The binder, an antibody Fv, covered a surface of helices and loops on the probable Fe(2+)-trafficking protein of Pseudoalteromonas translucida, where exposed hydrophobic side chains lay among polar and charged ones. Every structure and binding effect described here was computed rather than measured.

Target sequence: MARTVFCQKLQKEAEGLGFQLYPGEIGEKIFNNISKEAWAQWQHKQTMLINEKHLNMMDPEHRSFLEQQMVGFLFENKEVEIEGYKPPEK

Starting design: VH: QVQLVQSGAEVKKPGASVKVSCKAFGYNFTDSYLHWVRQAPGQGLEWVGWINPKDGVTNYAQKFQGRVTMTRDTSISTAYMELSRLRSDDTAVYYCARLWYLVRLYDIWGQGTMVTVSS VL: DIQMTQSPSSVSASVGDRVTIACRASESILNELNWYQQRPGKAPQLLIYAARSLNSGVPSRFSGSGSGTDFTLTINSLQPEDFATYYCQQGEDESPTFGGGTKLEIK

Co-folded model of the target and the binder:
């Protein structure tokens, strides 16, 4: 049986993720509070951010930026697009 | 700079066990899941399982349940995969790889460890 | 588990040719599909992620397309260094799975 969570992003009961996606406290928060559907919405926004901002997924600062956008989108209802943002130089 | 370095090749007899190590360099070892993927000679890639290095929680492919144990030692940033009751069809190169969760990709691979099981 | 079916299993082509490799998922994986290049005797290396985004340092002759269940990798103007095996990998669920691989042989 698929587990159900009260999804903080969607504000309804929905199918949860099947496992904790990454280690630590934020990984637990996502697992307990974010639905599969909301995570898929984030993944779509993530792809858009990577392409629009030309993010390098091997750059730790770009990874940190993306993680911050994820938290804002899932838990703070923030817009994921930041007009004029420039990635840190390598 | 970021890299995964695996232990050397092993030759084993059927019924024995093997323990492969994977040492992480250049990143915080506990910040990413570490996956094990194997490749038999001339064959494709086969997922074996993952370990969460922060708490040691594991998930194994059904095929390997009961025969594989994944562990880690965070003090030396090293993960281990032990496969028991070896058979000739376990002959393969065993890779460790780091999965980055946001895009769900393997961005860093170890060099591979050849495990040969022969009578 | 989500099954990944990759075709063709092998292809022979000449330098300068265009090659297309297909990957199909047994259920929708949205854009959670990655492509890896594996040279003989080496570990796989990430080539394309999120279906169409090129990894840093990957030449522009490589491109990815698709979403949902049907994905393609295209190599325009093949070069000798493109001799390798290519794998797709789904990242949608807990147990990532790979396609069976496509061996590209340069004539």
């Amino acid at each position: 049986m698929a587990r159900t969570v009260f999804c903080q992003k969607l504000q309804k009961e929905a199918e949860g993720l099947g496992f904790q996606l990454y280690p630590g406290e934020i990984g637990e928060k996502i697992f307990n509070n974010i639905s599969k559907e909301a995570w898929a919405q984030w993944q779509h926004k993530q792809t858009m951010l990577i392409n629009e901002k030309h993010l390098n997924m091997m750059d730790p600062e770009h990874r940190s930026f993306l993680e911050q956008q994820m938290v804002g989108f899932l838990f703070e209802n923030k817009e994921v697009e930041i007009e004029g943002y420039k990635p840190p130089e390598k | 700079q970021v890299q995964l370095v695996q232990s050397g090749a092993e030759v084993k007899k059927p019924g024995a066990s093997v323990k492969v190590s994977c040492k992480a360099f250049g990143y915080n070892f506990t910040d990413s899941y570490l996956h094990w993927v194997r490749q038999a000679p001339g064959q494709g890639l086969e997922w074996v399982g993952w370990i969460n290095p922060k708490d040691g929680v594991t998930n194994y492919a059904q095929k390997f349940q009961g025969r594989v144990t994944m562990t880690r030692d965070t003090s030396i940033s090293t993960a281990y995969m032990e496969l028991s009751r070896l058979r000739s069809d376990d002959t393969a190169v065993y890779y460790c790889a780091r999965l980055w969760y946001l895009v769900r990709l393997y961005d860093i691979w170890g060099q591979g460890t050849m495990v040969t099981v022969s009578s | 588990d989500i099954q990944m079916t990759q075709s063709p299993s092998s292809v022979s082509a000449s330098v300068g040719d265009r090659v297309t490799i297909a990957c199909r998922a047994s259920e929708s994986i949205l854009n959670e599909l990655n492509w890896y290049q594996q040279r003989p005797g080496k570990a796989p290396q990430l080539l394309i992620y999120a279906a169409r985004s090129l990894n840093s340092g990957v030449p522009s002759r490589f491109s990815g397309s698709g979403s949902g269940t049907d994905f393609t990798l295209t190599i325009n103007s093949l070069q000798p260094e493109d001799f390798a095996t290519y794998y797709c990998q789904q990242g949608e669920d807990e147990s990532p799975t790979f396609g069976g691989g496509t061996k590209l042989e340069i004539k």

HC and LC mark the binder's heavy and light chains, each numbered sequentially, and residues without a chain label belong to the target. At the start, HC CDR3 lay against M57, R63 and L66, HC Y33 met the loop from Q20 to P23, and the LC followed the helix bearing Q43, T47 and N51.

## Design 1: HC 100 and 103

HC W100->D replaced a tryptophan resting against M57, R63 and L66, and HC V103->T a valine that grazed Q46, I50 and M57. The result was a poorer predicted binder than the starting baseline and was dropped. HC D100 formed a salt bridge with R63 and HC T103 met M57, but the pose shifted and HC D107 lost its own bridge to R63. A hydroxyl may have suited the hydrophobic patch poorly, though this design did not separate the edits.

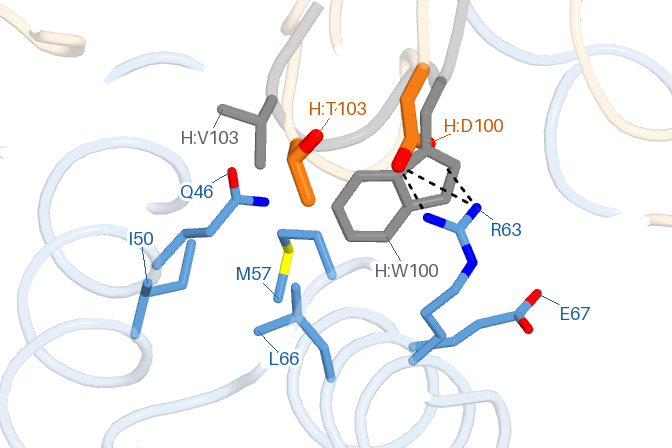
HC W100->D and HC V103->T near I50, M57 and R63, with old side chains gray, new ones orange and target residues blue. In every panel, a dashed line is a polar contact in that particular model; the text follows the consensus of the predictions, so the two can differ.

## Design 2: HC 33

HC Y33->F removed the hydroxyl from a tyrosine that hydrogen-bonded to the Q20 backbone and lay along Q20 to P23. Predicted binding hardly moved, and the baseline stayed. The ring still met Y22 and P23, suggesting that the hydrogen bond added little.

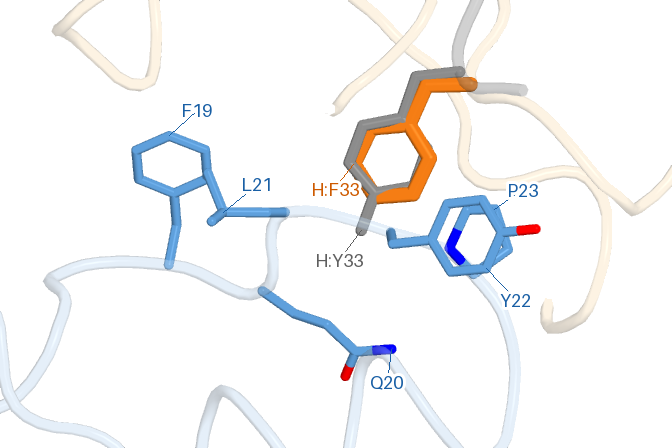
HC Y33->F beside target residues F19 to P23.

## Design 3: HC 30 and 103, LC 93

HC T30->M, HC V103->I and LC D93->V changed residues that only brushed the target: the first at P23, the second at Q46, I50 and M57, and the third at F19. By the model, this design was about as likely to bind as the baseline, and it was set aside. HC I103 settled against I50 and M57, while the other two stayed peripheral. The loss of a hydrogen bond from LC N31 to T47 may have offset the added packing.

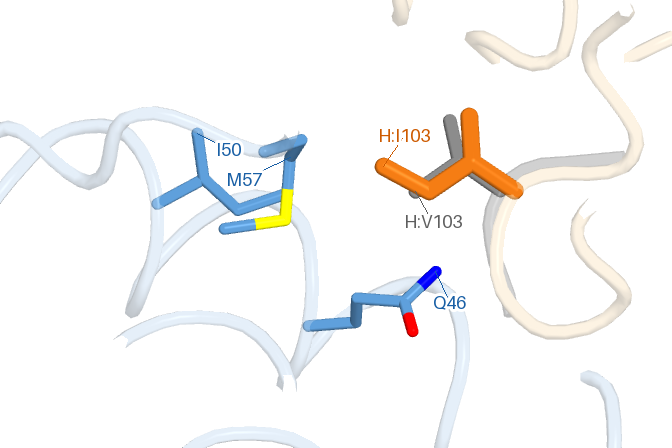
HC V103->I with Q46, I50 and M57.

## Design 4: LC 32 and 55

LC E32->M replaced a glutamate hydrogen-bonded to Q43, and LC N55->Q lengthened a side chain just within reach of M58. The pair was predicted to leave the complex about as stable and was not kept. LC M32 only skimmed Q43 and Q46, whereas LC Q55 rested on M58, so gain and loss may have balanced.

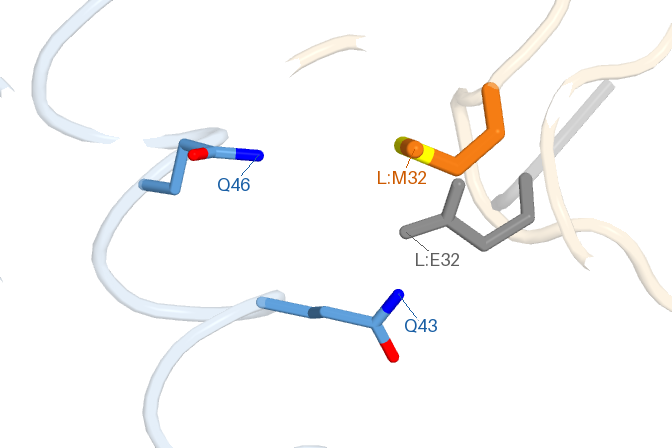
LC E32->M with Q43 and Q46.

## Design 5: LC 92

LC E92->F replaced a CDR3 glutamate that had no lasting contact with the target. This was a slightly better predicted binder and became the baseline. The new ring lay against Q43, probably burying helix surface that the glutamate had left open.

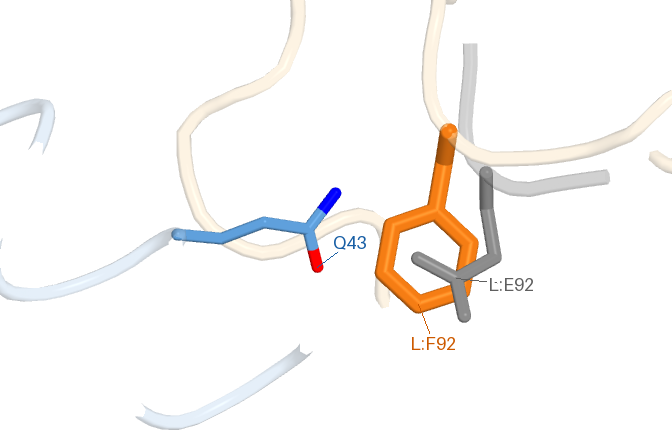
LC E92->F next to Q43.

## Design 6: HC 32 and 101, LC 55 and 94

HC S32->L and LC N55->Y changed residues that grazed P23 and M58, respectively. HC Y101->I replaced a tyrosine that touched Y22 and hydrogen-bonded to E67, and LC E94->F a glutamate lying against F19. The model rated the design far less likely to bind, and it was discarded. It could not be placed reliably on the target, so no contacts explained the drop or singled out an edit.

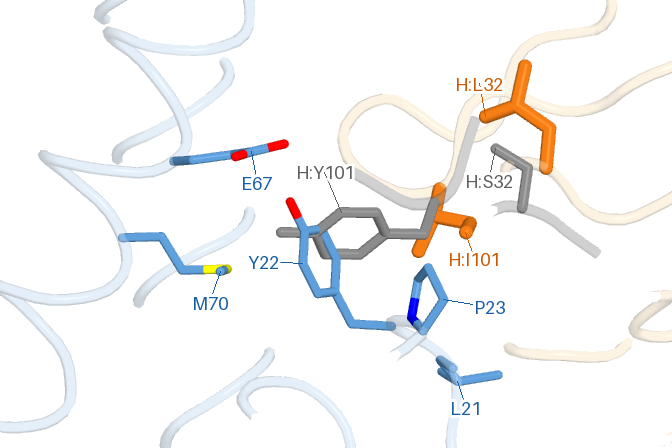
HC Y101->I and HC S32->L with Y22, P23 and E67.

## Design 7: HC 100

HC W100->D, this time alone, removed the indole lying on M57, R63 and L66. It was predicted to stabilize the complex slightly and joined the baseline. The aspartate made a salt bridge with R63, and HC R98 no longer sat close to that like charge, so improved electrostatics probably outweighed the lost packing. This cast suspicion on HC V103->T, or the pairing, in design 1, although that design also lacked LC F92.

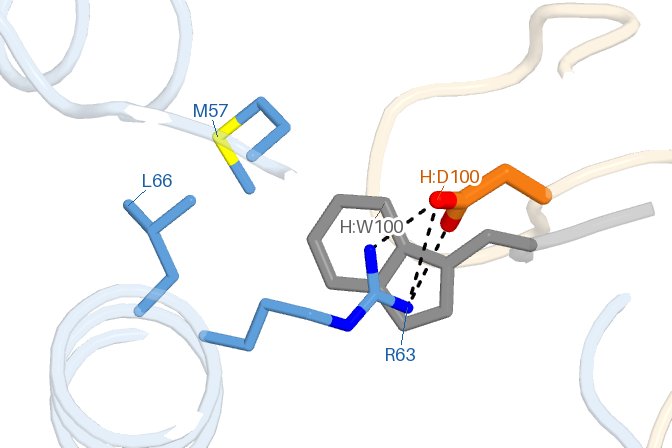
HC W100->D with M57, R63 and L66.

## Design 8: HC 59, LC 31 and 56

HC N59->I, LC N31->L and LC S56->L replaced polar residues that, in order, brushed F19, rested on T47 and hydrogen-bonded to N56. The design was a comparable predicted binder, so the baseline stood. HC I59 gained a hold on F19 and LC L31 kept T47, but LC L56 lost touch with the target, perhaps cancelling the gain.

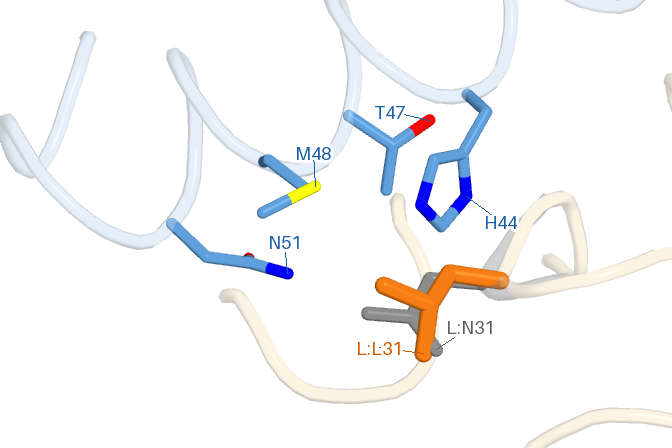
LC N31->L among H44, T47, M48 and N51.

## Design 9: LC 52

LC R52->L replaced an arginine that both touched and hydrogen-bonded to N51. Modelled stability was essentially unchanged, and the edit was left out. Leucine kept the contact without the bond, which therefore seemed dispensable.

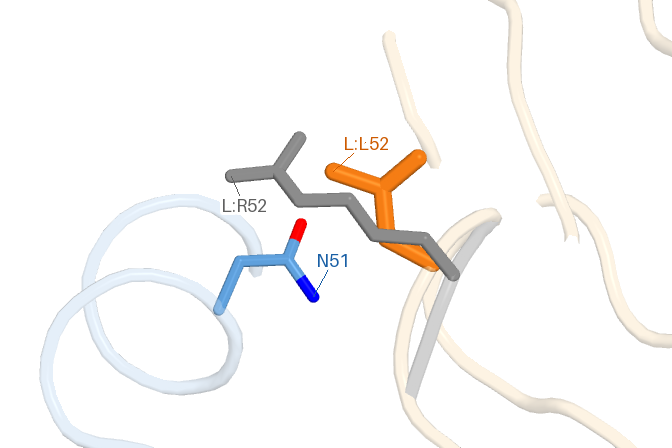
LC R52->L beside N51.

## Design 10: HC 32 and 102, LC 30

HC L102->F enlarged a leucine set against Y22, R63 and L66. With it came HC S32->Y, at a position then without a stable contact, and LC L30->I, at one touching H44. Together they made a better predicted binder and were carried forward. HC F102 kept the leucine's partners and added M57 and E67, HC Y32 grazed R63, and LC I30 stayed on H44. Fuller packing by the phenyl ring was a plausible cause, but no edit was tested alone.

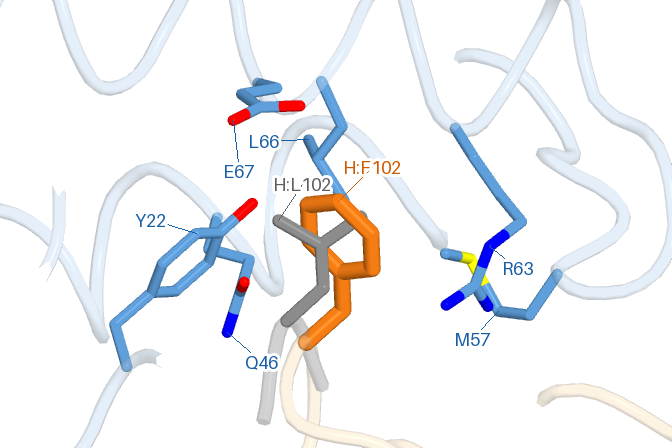
HC L102->F with Y22, Q46, M57, R63, L66 and E67.

## Design 11: HC 33, LC 32, 52 and 55

HC Y33->F, LC E32->M and LC R52->K replaced residues hydrogen-bonded to the Q20 backbone, Q46 and N51, respectively, while LC N55->Q changed one with no persistent contact. By the model, this design was more likely to bind, and it became the baseline. All three bonds disappeared, leaving HC F33 against Q20, LC M32 against Q43 and LC K52 against N51, with LC Q55 just reaching M58. Elsewhere, HC Y101 gained a hydrogen bond to R63. Three of these edits had appeared in neutral designs, so context may have mattered, but the contacts gave no clear explanation.

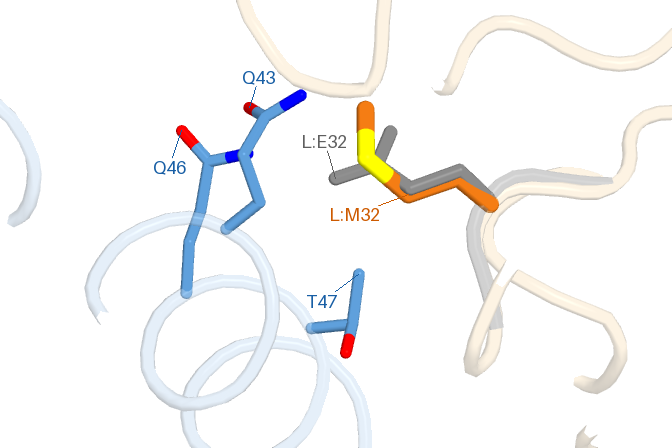
LC E32->M with Q43, Q46 and T47.

## Design 12: HC 101

HC Y101->P replaced the tyrosine that now lay on Y22 and P23 and hydrogen-bonded to R63. A slight stabilization of the complex was predicted, and the edit was kept. Proline lost the bond but held both packing contacts, and the HC V103 backbone gained a hydrogen bond to Q46. Its rigid ring may have favored a loop shape that fitted the target.

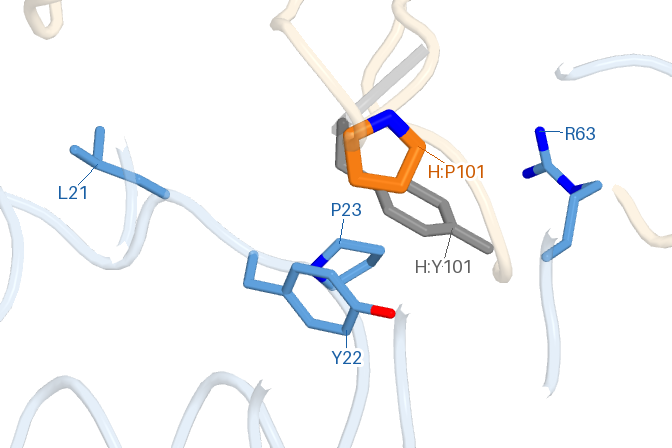
HC Y101->P with L21, Y22, P23 and R63.

## Design 13: HC 31, LC 31

HC D31->S removed a charge at the fringe of P23, and LC N31->G removed a side chain resting on T47. The pair gave a better predicted binder and entered the baseline. Both new residues only brushed those partners, but HC K54 gained a salt bridge with E28 and LC A50 met I50. The benefit may have been indirect, through less negative charge near E28 or a closer fit to the helix.

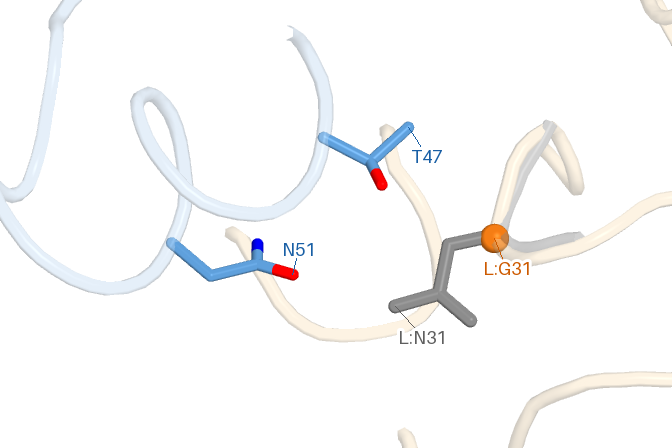
LC N31->G with T47 and N51.

## Design 14: LC 32

LC M32->T shortened a side chain lying across Q43 and T47. The model found it about equally likely to bind, and methionine stayed. Threonine scarcely reached either residue, but LC F92 regained Q43, possibly compensating.

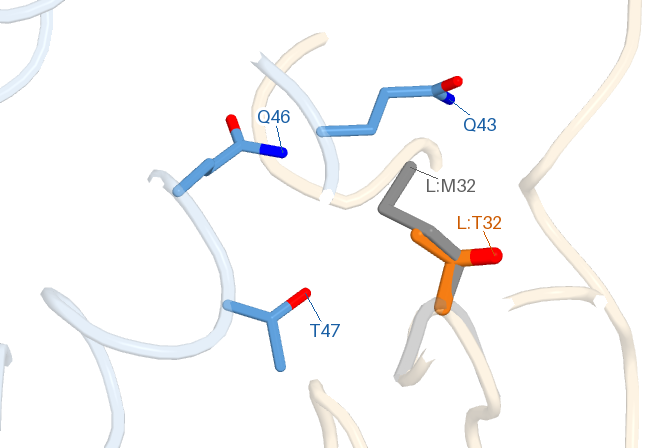
LC M32->T with Q43, Q46 and T47.

## What the predictions favored

Design 13 was the best overall, and a far better predicted binder than the start. It carried HC D31->S, S32->Y, Y33->F, W100->D, Y101->P and L102->F, together with LC L30->I, N31->G, E32->M, R52->K, N55->Q and E92->F.

Final design: VH: QVQLVQSGAEVKKPGASVKVSCKAFGYNFTSYFLHWVRQAPGQGLEWVGWINPKDGVTNYAQKFQGRVTMTRDTSISTAYMELSRLRSDDTAVYYCARLDPFVRLYDIWGQGTMVTVSS VL: DIQMTQSPSSVSASVGDRVTIACRASESIIGMLNWYQQRPGKAPQLLIYAAKSLQSGVPSRFSGSGSGTDFTLTINSLQPEDFATYYCQQGFDESPTFGGGTKLEIK

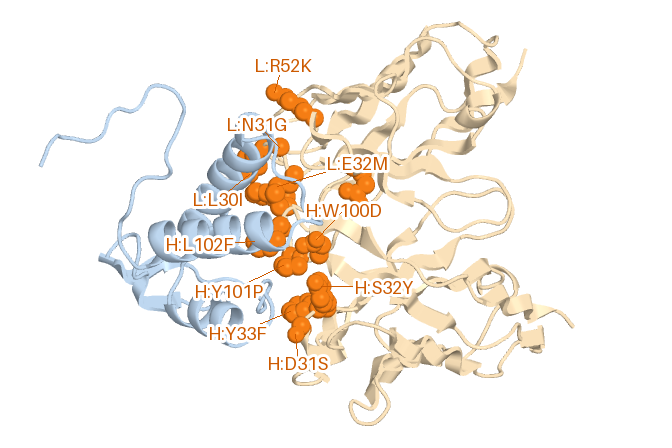
The whole final complex, with the target pale blue, the binder pale orange and side chains that differ from the start as orange spheres.

The predictions favored an interface centered on HC CDR3: an acid at HC 100 facing R63, a proline at HC 101 against Y22 and P23, and, on the evidence of a combined edit, an aromatic ring at HC 102 among Y22, M57 and L66. Around this core, aromatic side chains covered the Q20 to P23 loop (HC F33), I50 and M57 (LC Y49) and the helix near A40 and Q43 (LC F92), while HC K54 paired with E28.

Side-chain hydrogen bonds from HC 33, LC 32 and LC 52 appeared optional, and extra aliphatic bulk at the rim brought no consistent predicted gain. The changes to avoid were threonine at HC 103 alongside HC D100 and, above all, the combination of HC L32, HC I101, LC Y55 and LC F94.